# Side-chain swaps in an antibody Fv against PTS sugar transporter subunit IIB

The target was PTS sugar transporter subunit IIB from Clostridia.

Target sequence (residues cited without a prefix): MAKRYTILCACGSSIATSTMVAAKLNDLLQKNNIEATIKKTTYGELDKEVKQLNPDLILSSTNLKEDFGVPCLNALPYLTGVGRAQLDQQILDILKELDK

Starting Fv (heavy chain H: and light chain L:, each numbered sequentially): VH: EVKLHQSGAELVNPGASVKISCKAPGYDFKWLGMEWVKQRPGHGLEWIGEIRPHRGKINYNEKFKDKATFTADTSSNTAYMQLSSLTSDDSAVYYCAKASFAYWGQGTTVTVSS VL: DIELTQSPSSMYASLGERVTITCKASQDIKNYLNWFQQKPGKSPKTLIYHSDSLNDGVPSRFSGSGSGQDYSLIISSLEFEDMGIYYCLQYYKNVSTFGGGTKLELK

This is the structural model for those sequences.
């Protein structure tokens, strides 16, 4: 029972960090044969993109204070390399719950 | 390295109730599952159930459905498990774990006096 | 419910030996299987998540493999510090199940 997900990767004013986050996310998804559309965006566009795309998950390079009604994780571990395995497990935990 | 902090050991009488707390640091508390696990002395690990605070979704192992009650307080990032009608069979170490067991608490020993 | 049969229940092994512990699920669990190590008096420690991914800080001598119903934990060269009890856990769907455990003792 395969489900395709829509996942947003958000960063500040530059897409450089969201590109690195998206690359690490893609590695996790490919390794686990998980189908997803990954879209990169900025915090300034995030409210618009959430309404337009209705994503399953948001990965942000910082803690978001606004509640978008969608699971949000801090993706800093993909940038720093510290805690990367735990972030993987958090992502898989959320995706598993959505696929029930 | 994220660590979950559980409340301290409990020595309780048969028939009483006990409430164990599990505090998780982090912005992501309400989105991730919190798991509860039982381990009797000399026994293996036994899954009690999980709670997902944002949706209020709770899944109990059928064996523990009438024994354990889960709650959570998202403002304090704390999950709770209450054990009711305690018997000697409830004497065990109880663990919390978060995000499909990515993180573990230190354990809370409950001893029901005989 | 998904049953998880872990083998062996206990074993002795020598330093430097390759050790394999297995878990068999009663149905396809889609790689939703973790491996844990537990030392006496301590919380379980996650070694492998999602079948074959090595957790942070875990020595590279540990590895996981498998898919579908059949999963293995492998220690390529046993060290003294590897003594303890090993558990698998399936967490597919909304009910999780631990394996019965494997007590690993050094000869």
């Amino acid at each position: 029972m395969a489900k395709r997900y829509t996942i947003l990767c958000a960063c500040g004013s530059s897409i450089a960090t969201s590109t690195m986050v998206a690359a690490k996310l893609n590695d996790l998804l490919q390794k686990n044969n998980i189908e997803a559309t990954i879209k990169k965006t900025t915090y300034g566009e995030l409210d618009k993109e959430v309404k337009q795309l209705n994503p399953d998950l948001i990965l942000s390079s910082t803690n978001l204070k606004e509640d978008f009604g969608v699971p949000c994780l801090n993706a800093l571990p993909y940038l720093t390399g510290v805690g990367r395995a735990q972030l993987d497990q958090q992502i898989l935990d959320i995706l598993k719950e959505l696929d029930k | 390295e994220v660590k979950l902090h559980q409340s301290g050991a409990e020595l309780v009488n048969p028939g009483a109730s006990v409430k164990i707390s599990c505090k998780a640091p982090g912005y992501d508390f309400k989105w991730l599952g919190m798991e509860w696990v039982k381990q009797r002395p000399g026994h293996g690990l036994e899954w009690i159930g999980e709670i997902r605070p944002h949706r209020g979704k709770i899944n109990y192992n059928e064996k523990f459905k009438d024994k354990a009650t889960f709650t959570a307080d998202t403002s304090s990032n704390t999950a709770y498990m209450q054990l009711s009608s305690l018997t000697s069979d409830d004497s065990a170490v109880y663990y919390c774990a978060k995000a499909s067991f990515a993180y573990w608490g230190q354990g809370t020993t409950v001893t029901v006096s005989s | 419910d998904i049953e998880l049969t872990q083998s062996p229940s206990s074993m002795y092994a020598s330093l430097g030996e390759r050790v394999t512990i297995t878990c068999k699920a009663s149905q396809d669990i889609k790689n939703y299987l973790n491996w844990f190590q537990q030392k006496p008096g301590k919380s379980p420690k996650t070694l492998i998540y999602h079948s074959d991914s090595l957790n942070d800080g875990v020595p590279s001598r540990f590895s996981g493999s498998g898919s579908g119903q059949d999963y293995s934990l492998i220690i390529s060269s046993l060290e003294f510090e590897d003594m303890g009890i090993y558990y698998c856990l399936q967490y597919y769907k909304n009910v999780s199940t631990f394996g019965g455990g494997t007590k690993l003792e050094l000869k």

All structures and effects described here came from computation, and none was measured experimentally.

## The light-chain loops and CDR-H1

Variant 1 combined L:Asn55Leu in CDR-L2 with L:Asn94Leu in CDR-L3, and its predicted affinity was far lower than that of the starting Fv. L:Asn55 had hydrogen-bonded to Gln89, and L:Asn94 had rested against Lys100. Leucine offers neither partner a polar group, but the new complex could not be modelled reliably, and the effects of the swaps could not be separated. The starting Fv remained the working design, the basis for building and judging each variant.

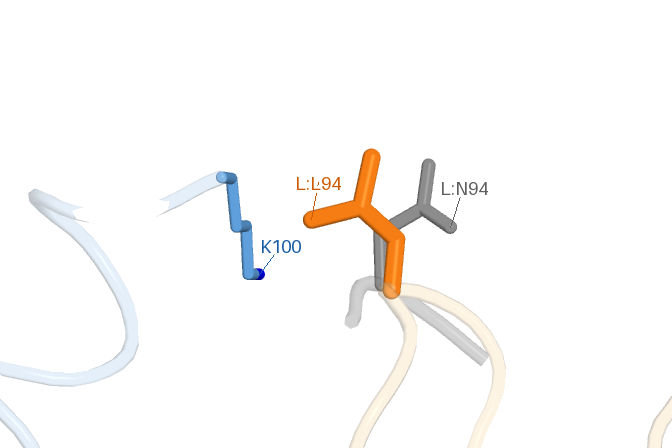
L:Asn94Leu beside Lys100, with the variant laid onto the earlier pose, the old side chain in gray, the new one in orange and the target in blue. These views use one predicted model apiece and draw its polar contacts as dashes; the text goes by what most predictions agree on, which may be fewer bonds.

In variant 2, L:Asp56Leu in CDR-L2 lowered predicted affinity sharply. The aspartate had lain against Ala85 and hydrogen-bonded to the backbone of Arg84 and Ala85, at the start of a target helix. Leucine only grazed Ala85 and Gln86, and the backbone hydrogen bond from L:Tyr91 to Lys96 was also lost. A carboxylate suits the exposed amides at the beginning of a helix, which a hydrocarbon probably left unsatisfied.

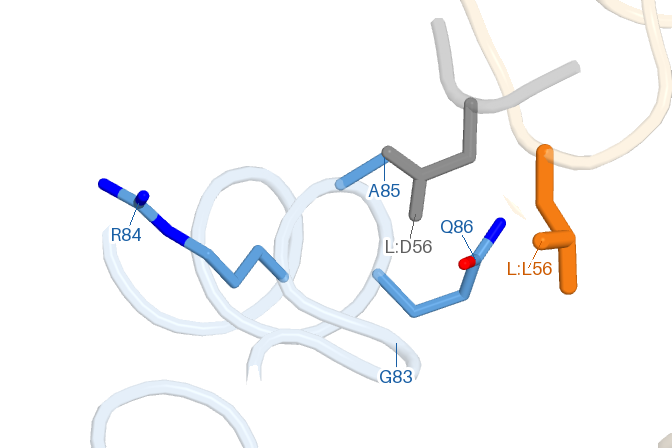
L:Asp56Leu with target residues Gly83, Arg84, Ala85 and Gln86.

Variant 3 paired H:Leu32Asn in CDR-H1 with L:Tyr49Arg in the framework and had much lower predicted affinity. The leucine had nestled against Gln90, Asp93 and Ile94, while the tyrosine had covered Ala85, Asp88 and Gln89 and hydrogen-bonded to Asp88. No dependable binding geometry emerged. Either swap could have weakened the packing along this helix by replacing nonpolar surface with a strongly polar group.

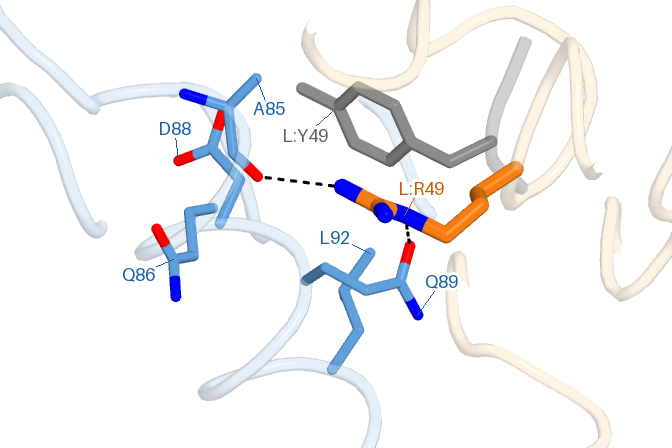
L:Tyr49Arg near Ala85, Asp88, Gln89 and Leu92.

With H:Trp31Ile in CDR-H1, variant 4 fell far below the working design in predicted affinity. The indole had spread across the target loop of Gly69, Val70 and Pro71. The variant's placement was uncertain, but the result suggested that hydrophobicity alone could not substitute for a broad, flat ring.

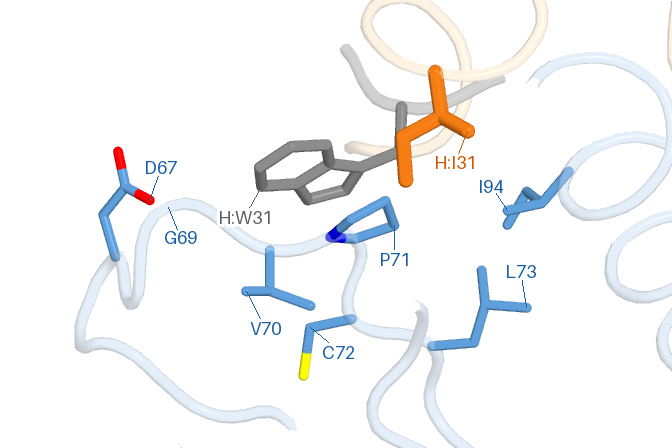
H:Trp31Ile at the target loop containing Gly69, Val70 and Pro71.

## CDR-H3 and the light-chain edge

Variant 5 carried H:Ala102Asn in CDR-H3, and predicted affinity dropped steeply. The alanine methyl group had sat against Gln89. The asparagine's contacts could not be established, although a larger, polar group may have been hard to accommodate so near the helix.

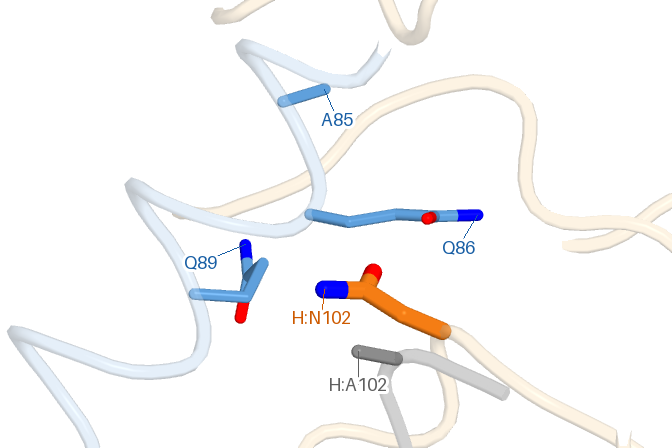
H:Ala102Asn with Ala85, Gln86 and Gln89.

Variant 6, H:Ala102Ile, also gave far lower predicted affinity. No trustworthy model showed what replaced the alanine's contact with Gln89. Because both a polar and a nonpolar replacement fared badly, limited space seemed a likelier explanation than polarity.

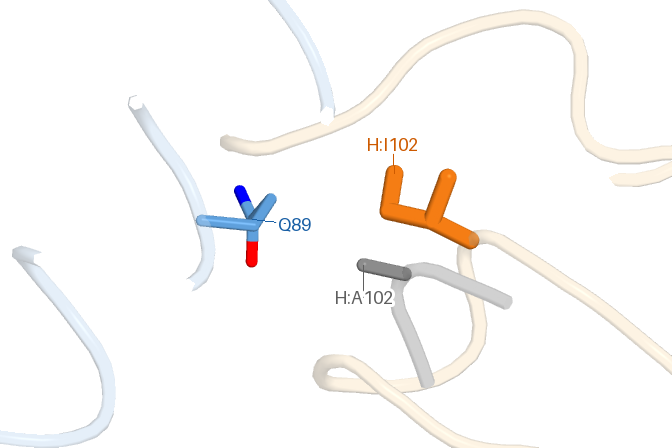
H:Ala102Ile next to Gln89.

The CDR-L3 swap L:Asn94Ser left the predicted affinity of variant 7 essentially unchanged. Asparagine had touched Lys100, whereas the shorter serine made no lasting contact with the target. Elsewhere, H:Glu50 came near the similarly charged Glu97. The contact with Lys100 appeared dispensable, and the swap was not retained.

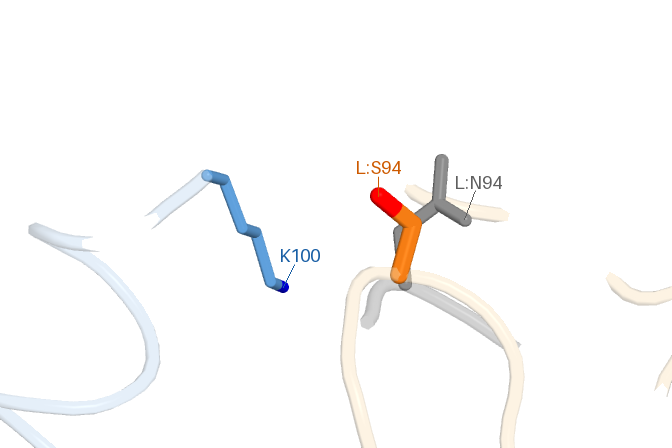
L:Asn94Ser and target residue Lys100.

For variant 8, L:Asp56Asn in CDR-L2, predicted affinity was much lower. The complex was too uncertain to show whether the hydrogen bonds to the Arg84 and Ala85 backbone survived. Asparagine preserves the size of aspartate but lacks its charge, so this result and the leucine swap together pointed to a need for negative charge at the start of the helix.

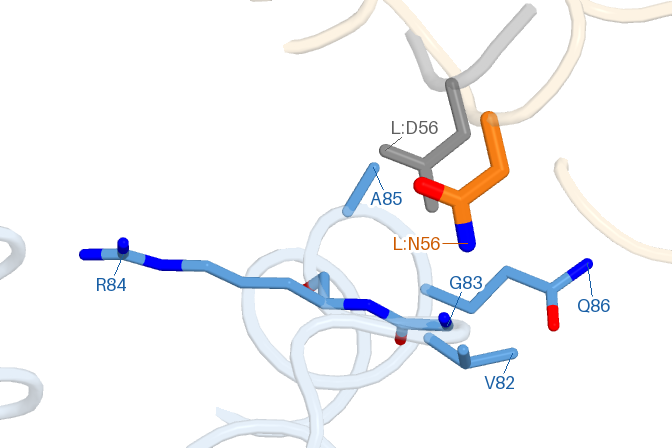
L:Asp56Asn alongside the target segment from Val82 to Gln86.

## CDR-H1 and the contacts along the target helix

Variant 9 joined H:Asp28Asn in CDR-H1 to L:Val95Thr in CDR-L3, and predicted affinity was higher. H:Asn28 kept the hydrogen bond to Gln90 and also leaned on Leu73 in a target strand. H:Tyr27 gained contact with Asn74, and the H:Ala102 backbone formed a hydrogen bond to Gln86. Neither L:Val95 nor L:Thr95 consistently touched the target. A neutral amide may have suited the nonpolar Leu73 better than a carboxylate, although an indirect contribution from L:Thr95 could not be excluded. Both swaps entered the working design.

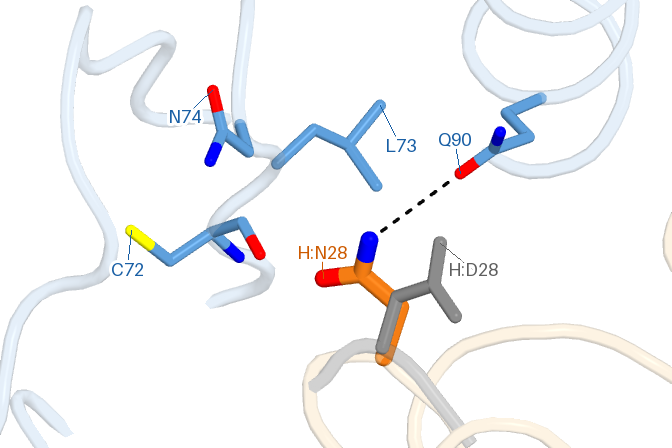
H:Asp28Asn with Cys72, Leu73, Asn74 and Gln90.

In variant 10, the CDR-H3 swaps H:Ala99Asn and H:Ala102Lys gave far lower predicted affinity than the new working design. H:Ala99 had abutted Gln90, and H:Ala102 had touched Gln89 while bonding to Gln86 through its backbone. The variant could not be placed on the target with confidence. Crowding would agree with the earlier swaps of H:Ala102, but the share due to H:Ala99Asn remained unknown.

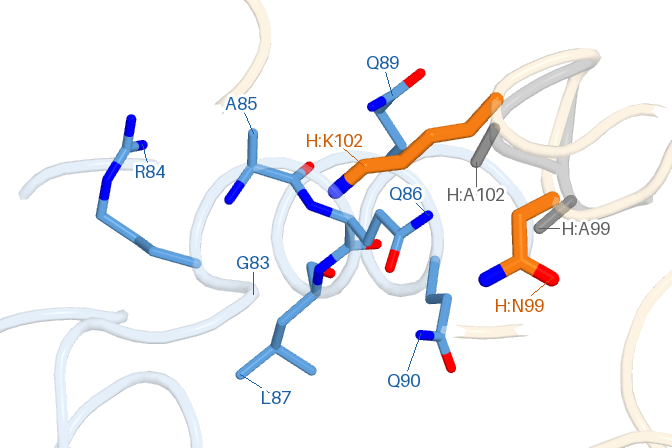
H:Ala99Asn and H:Ala102Lys superimposed on the earlier pose, near Gln86, Gln89 and Gln90.

Variant 11 introduced H:Asn28Gln in CDR-H1 and L:Tyr91Asp in CDR-L3, with a large fall in predicted affinity. H:Gln28 still touched Leu73 but hydrogen-bonded to the Cys72 backbone instead of Gln90, and neighbouring H:Tyr27 lost its packing and hydrogen bond with Leu64. L:Asp91 kept the backbone bond to Lys96 and exchanged the tyrosine's packing for a salt bridge, while H:Arg55 gained a salt bridge to Glu97. The new charge pairs apparently did not offset the lost contacts, though neither swap was tested alone.

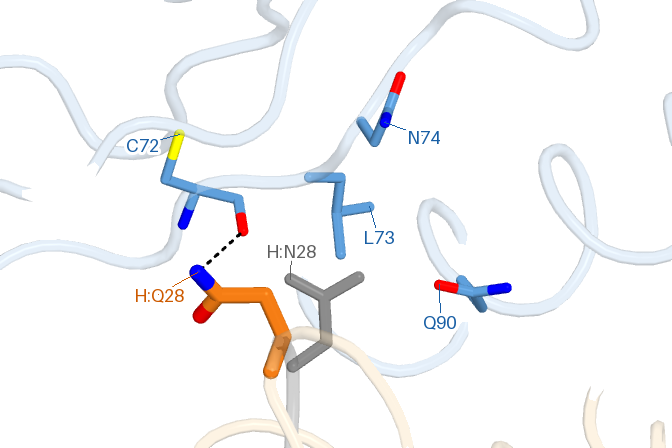
H:Asn28Gln beside Cys72, Leu73, Asn74 and Gln90.

H:Tyr27Gly in CDR-H1 and L:Tyr49Trp in the framework together lowered predicted affinity in variant 12. H:Tyr27 had lain against Asn63, Leu64 and the strand from Cys72 to Asn74, bonding to the Leu64 backbone, and glycine retained none of this. L:Trp49 kept the packing against Ala85, Asp88 and Gln89 and reached Leu28 and Leu92, but gave up the tyrosine's hydrogen bonds to Arg84 and Asp88. Bonds from CDR-H3 to Gln86 and Gln90 also disappeared. Removal of the H:Tyr27 ring was a plausible cause, but the tryptophan's own effect was unresolved.

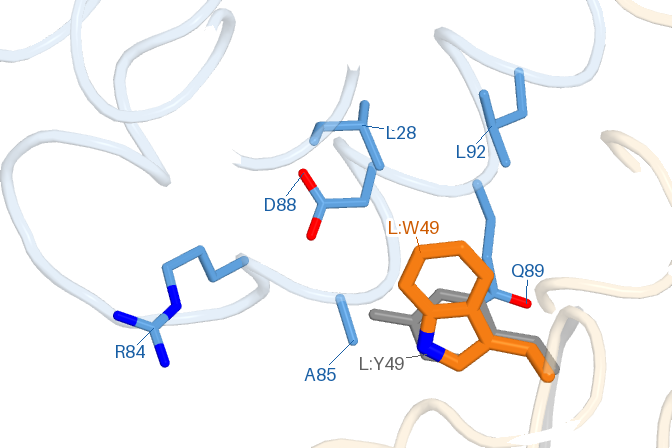
L:Tyr49Trp among Leu28, Arg84, Ala85, Asp88, Gln89 and Leu92.

Variant 13, H:Trp31Ser in CDR-H1, had lower predicted affinity. Serine reached Pro71 but no longer covered Gly69 or Val70. The H:Asn28 hydrogen bond to Gln90 and a salt bridge from L:Asp56 to Arg84 were lost, while L:Asn55 gained a bond to Gln89. As with isoleucine, a smaller side chain seemed unable to replace the indole on this loop.

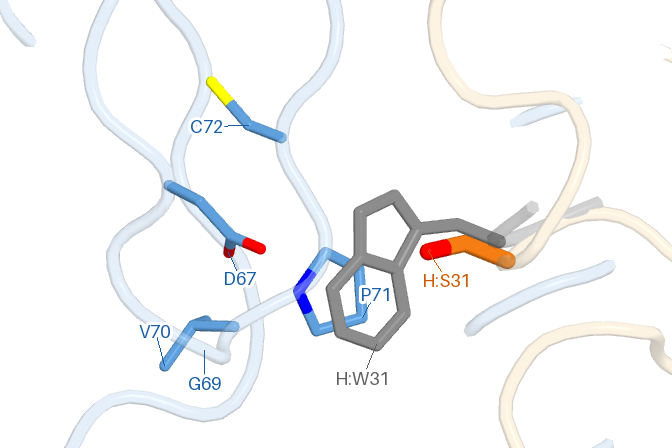
H:Trp31Ser with Asp67, Gly69, Val70, Pro71 and Cys72.

When H:Leu32Tyr was made in CDR-H1 in variant 14, predicted affinity was far lower. Tyrosine preserved the leucine's contacts with Gln90 and Ile94, touched Asp93 and hydrogen-bonded to Gln90. New bonds also formed from H:Asn28 and L:Asp56 to the target backbone, yet H:Tyr27 lost contact with Asn63, Leu73 and Asn74. The larger ring may have gained its local contacts by shifting CDR-H1 out of a better overall fit.

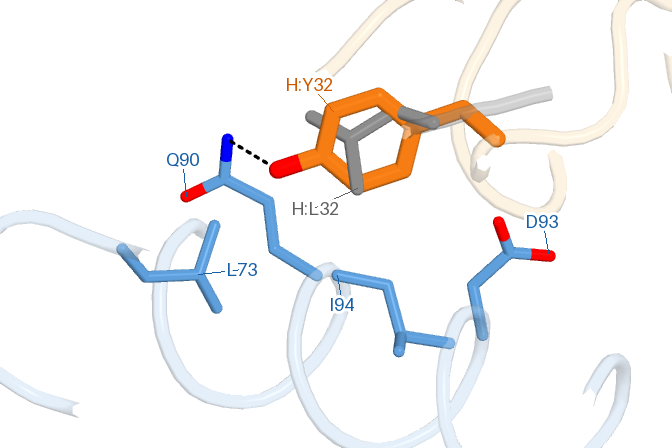
H:Leu32Tyr near Leu73, Gln90, Asp93 and Ile94.

## CDR-L2 and CDR-H2 at opposite ends of the helix

Variant 15 carried L:Asn55His in CDR-L2 and roughly matched the working design in predicted affinity. In that design the asparagine only brushed Ala85 and Gln89. Histidine settled against Ala85 and Gln86 and hydrogen-bonded to Gln89, which also gained a bond with the H:Ser100 backbone. These added contacts did not explain the neutral result, and the swap was not carried forward.

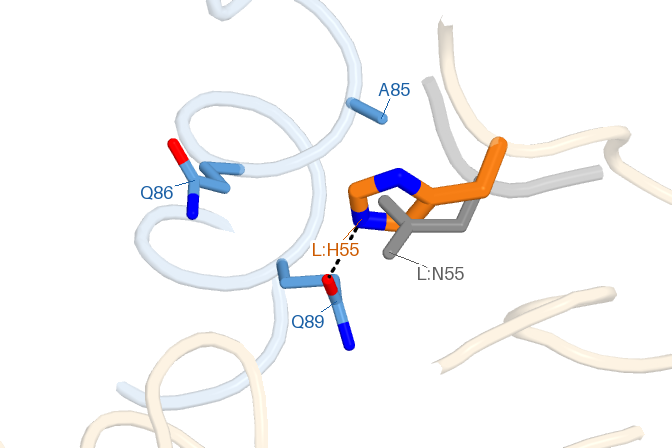
L:Asn55His with Ala85, Gln86 and Gln89.

Combining H:Arg52Leu in CDR-H2 with H:Tyr103Asn in CDR-H3 greatly lowered the predicted affinity of variant 16. The arginine had formed salt bridges with Asp93 and Glu97, and the tyrosine had rested on Gln86 and Gln90, hydrogen-bonding to the latter. No reliable arrangement of the complex was found. Loss of charge pairing, loss of aromatic packing or both could have been responsible.

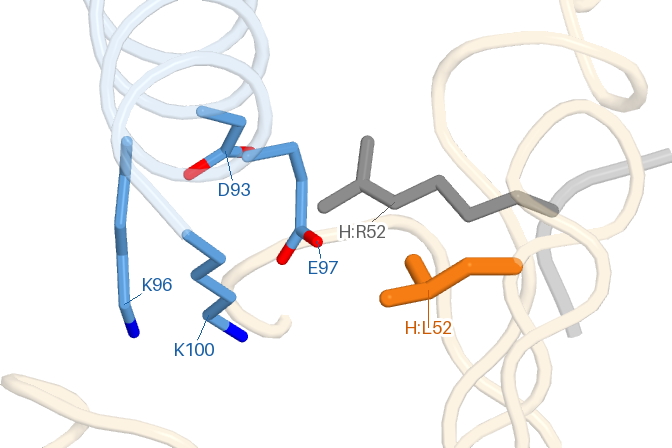
H:Arg52Leu opposite Asp93, Lys96, Glu97 and Lys100.

In variant 17, H:Lys57Arg in CDR-H2 raised predicted affinity. Like the lysine, arginine formed a salt bridge with Glu97 and lay near the positive charge of Lys100. Elsewhere, the like-charge approaches of H:Glu35 to Asp93 and H:Arg52 to Lys96 disappeared, as did the H:Asn28 hydrogen bond to Gln90. The broader guanidinium group may have paired better with Glu97, or nearby repulsion may have eased, but the contacts did not settle the cause. The swap joined the working design.

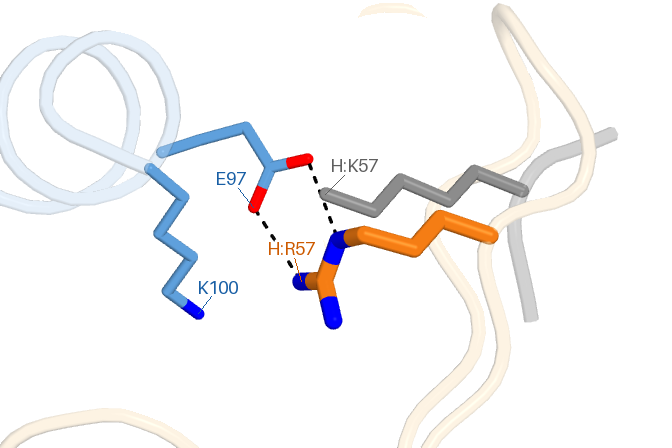
H:Lys57Arg with Glu97 and Lys100.

## The interface as a whole

Variant 17 was the best design overall. It carried H:Asp28Asn, H:Lys57Arg and L:Val95Thr, its interface was modelled with confidence, and its predicted affinity was far higher than that of the starting Fv.

Final sequence: VH: EVKLHQSGAELVNPGASVKISCKAPGYNFKWLGMEWVKQRPGHGLEWIGEIRPHRGRINYNEKFKDKATFTADTSSNTAYMQLSSLTSDDSAVYYCAKASFAYWGQGTTVTVSS VL: DIELTQSPSSMYASLGERVTITCKASQDIKNYLNWFQQKPGKSPKTLIYHSDSLNDGVPSRFSGSGSGQDYSLIISSLEFEDMGIYYCLQYYKNTSTFGGGTKLELK

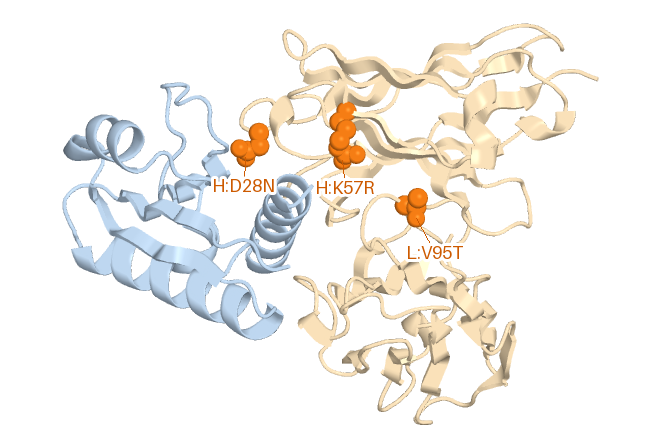
The whole final complex, with the target in pale blue, the binder in pale orange and the side chains that differ from the start as orange spheres.

The predictions favored a binder that matched the changing chemistry of the helix from Arg84 to Glu97. At its start, they called for the carboxylate of L:Asp56. Along its middle, they preferred a small side chain at H:Ala102 and leucine over tyrosine at H:Leu32. L:Tyr49, H:Ala99 and H:Tyr103 also lined this stretch, although they were changed only in paired swaps. At the far end, the best model met Asp93 and Glu97 with positive charge from H:Arg52 and H:Arg57, with arginine preferred to lysine at the latter position. H:Gly33 and H:Ser100 hydrogen-bonded to Asp93 but were never varied.

Beside the helix, the predictions favored broad aromatic cover from H:Trp31 on the loop from Gly69 to Pro71. Less directly, they supported the ring of H:Tyr27 against Leu64 and the adjacent strand, and a short neutral amide at H:Asn28. L:Asn55 tolerated histidine and L:Asn94 tolerated serine, both without benefit. The changes to avoid, by these predictions, were neutralizing L:Asp56, enlarging H:Ala102, shrinking H:Trp31 and adding local contacts at the expense of the packing around H:Tyr27.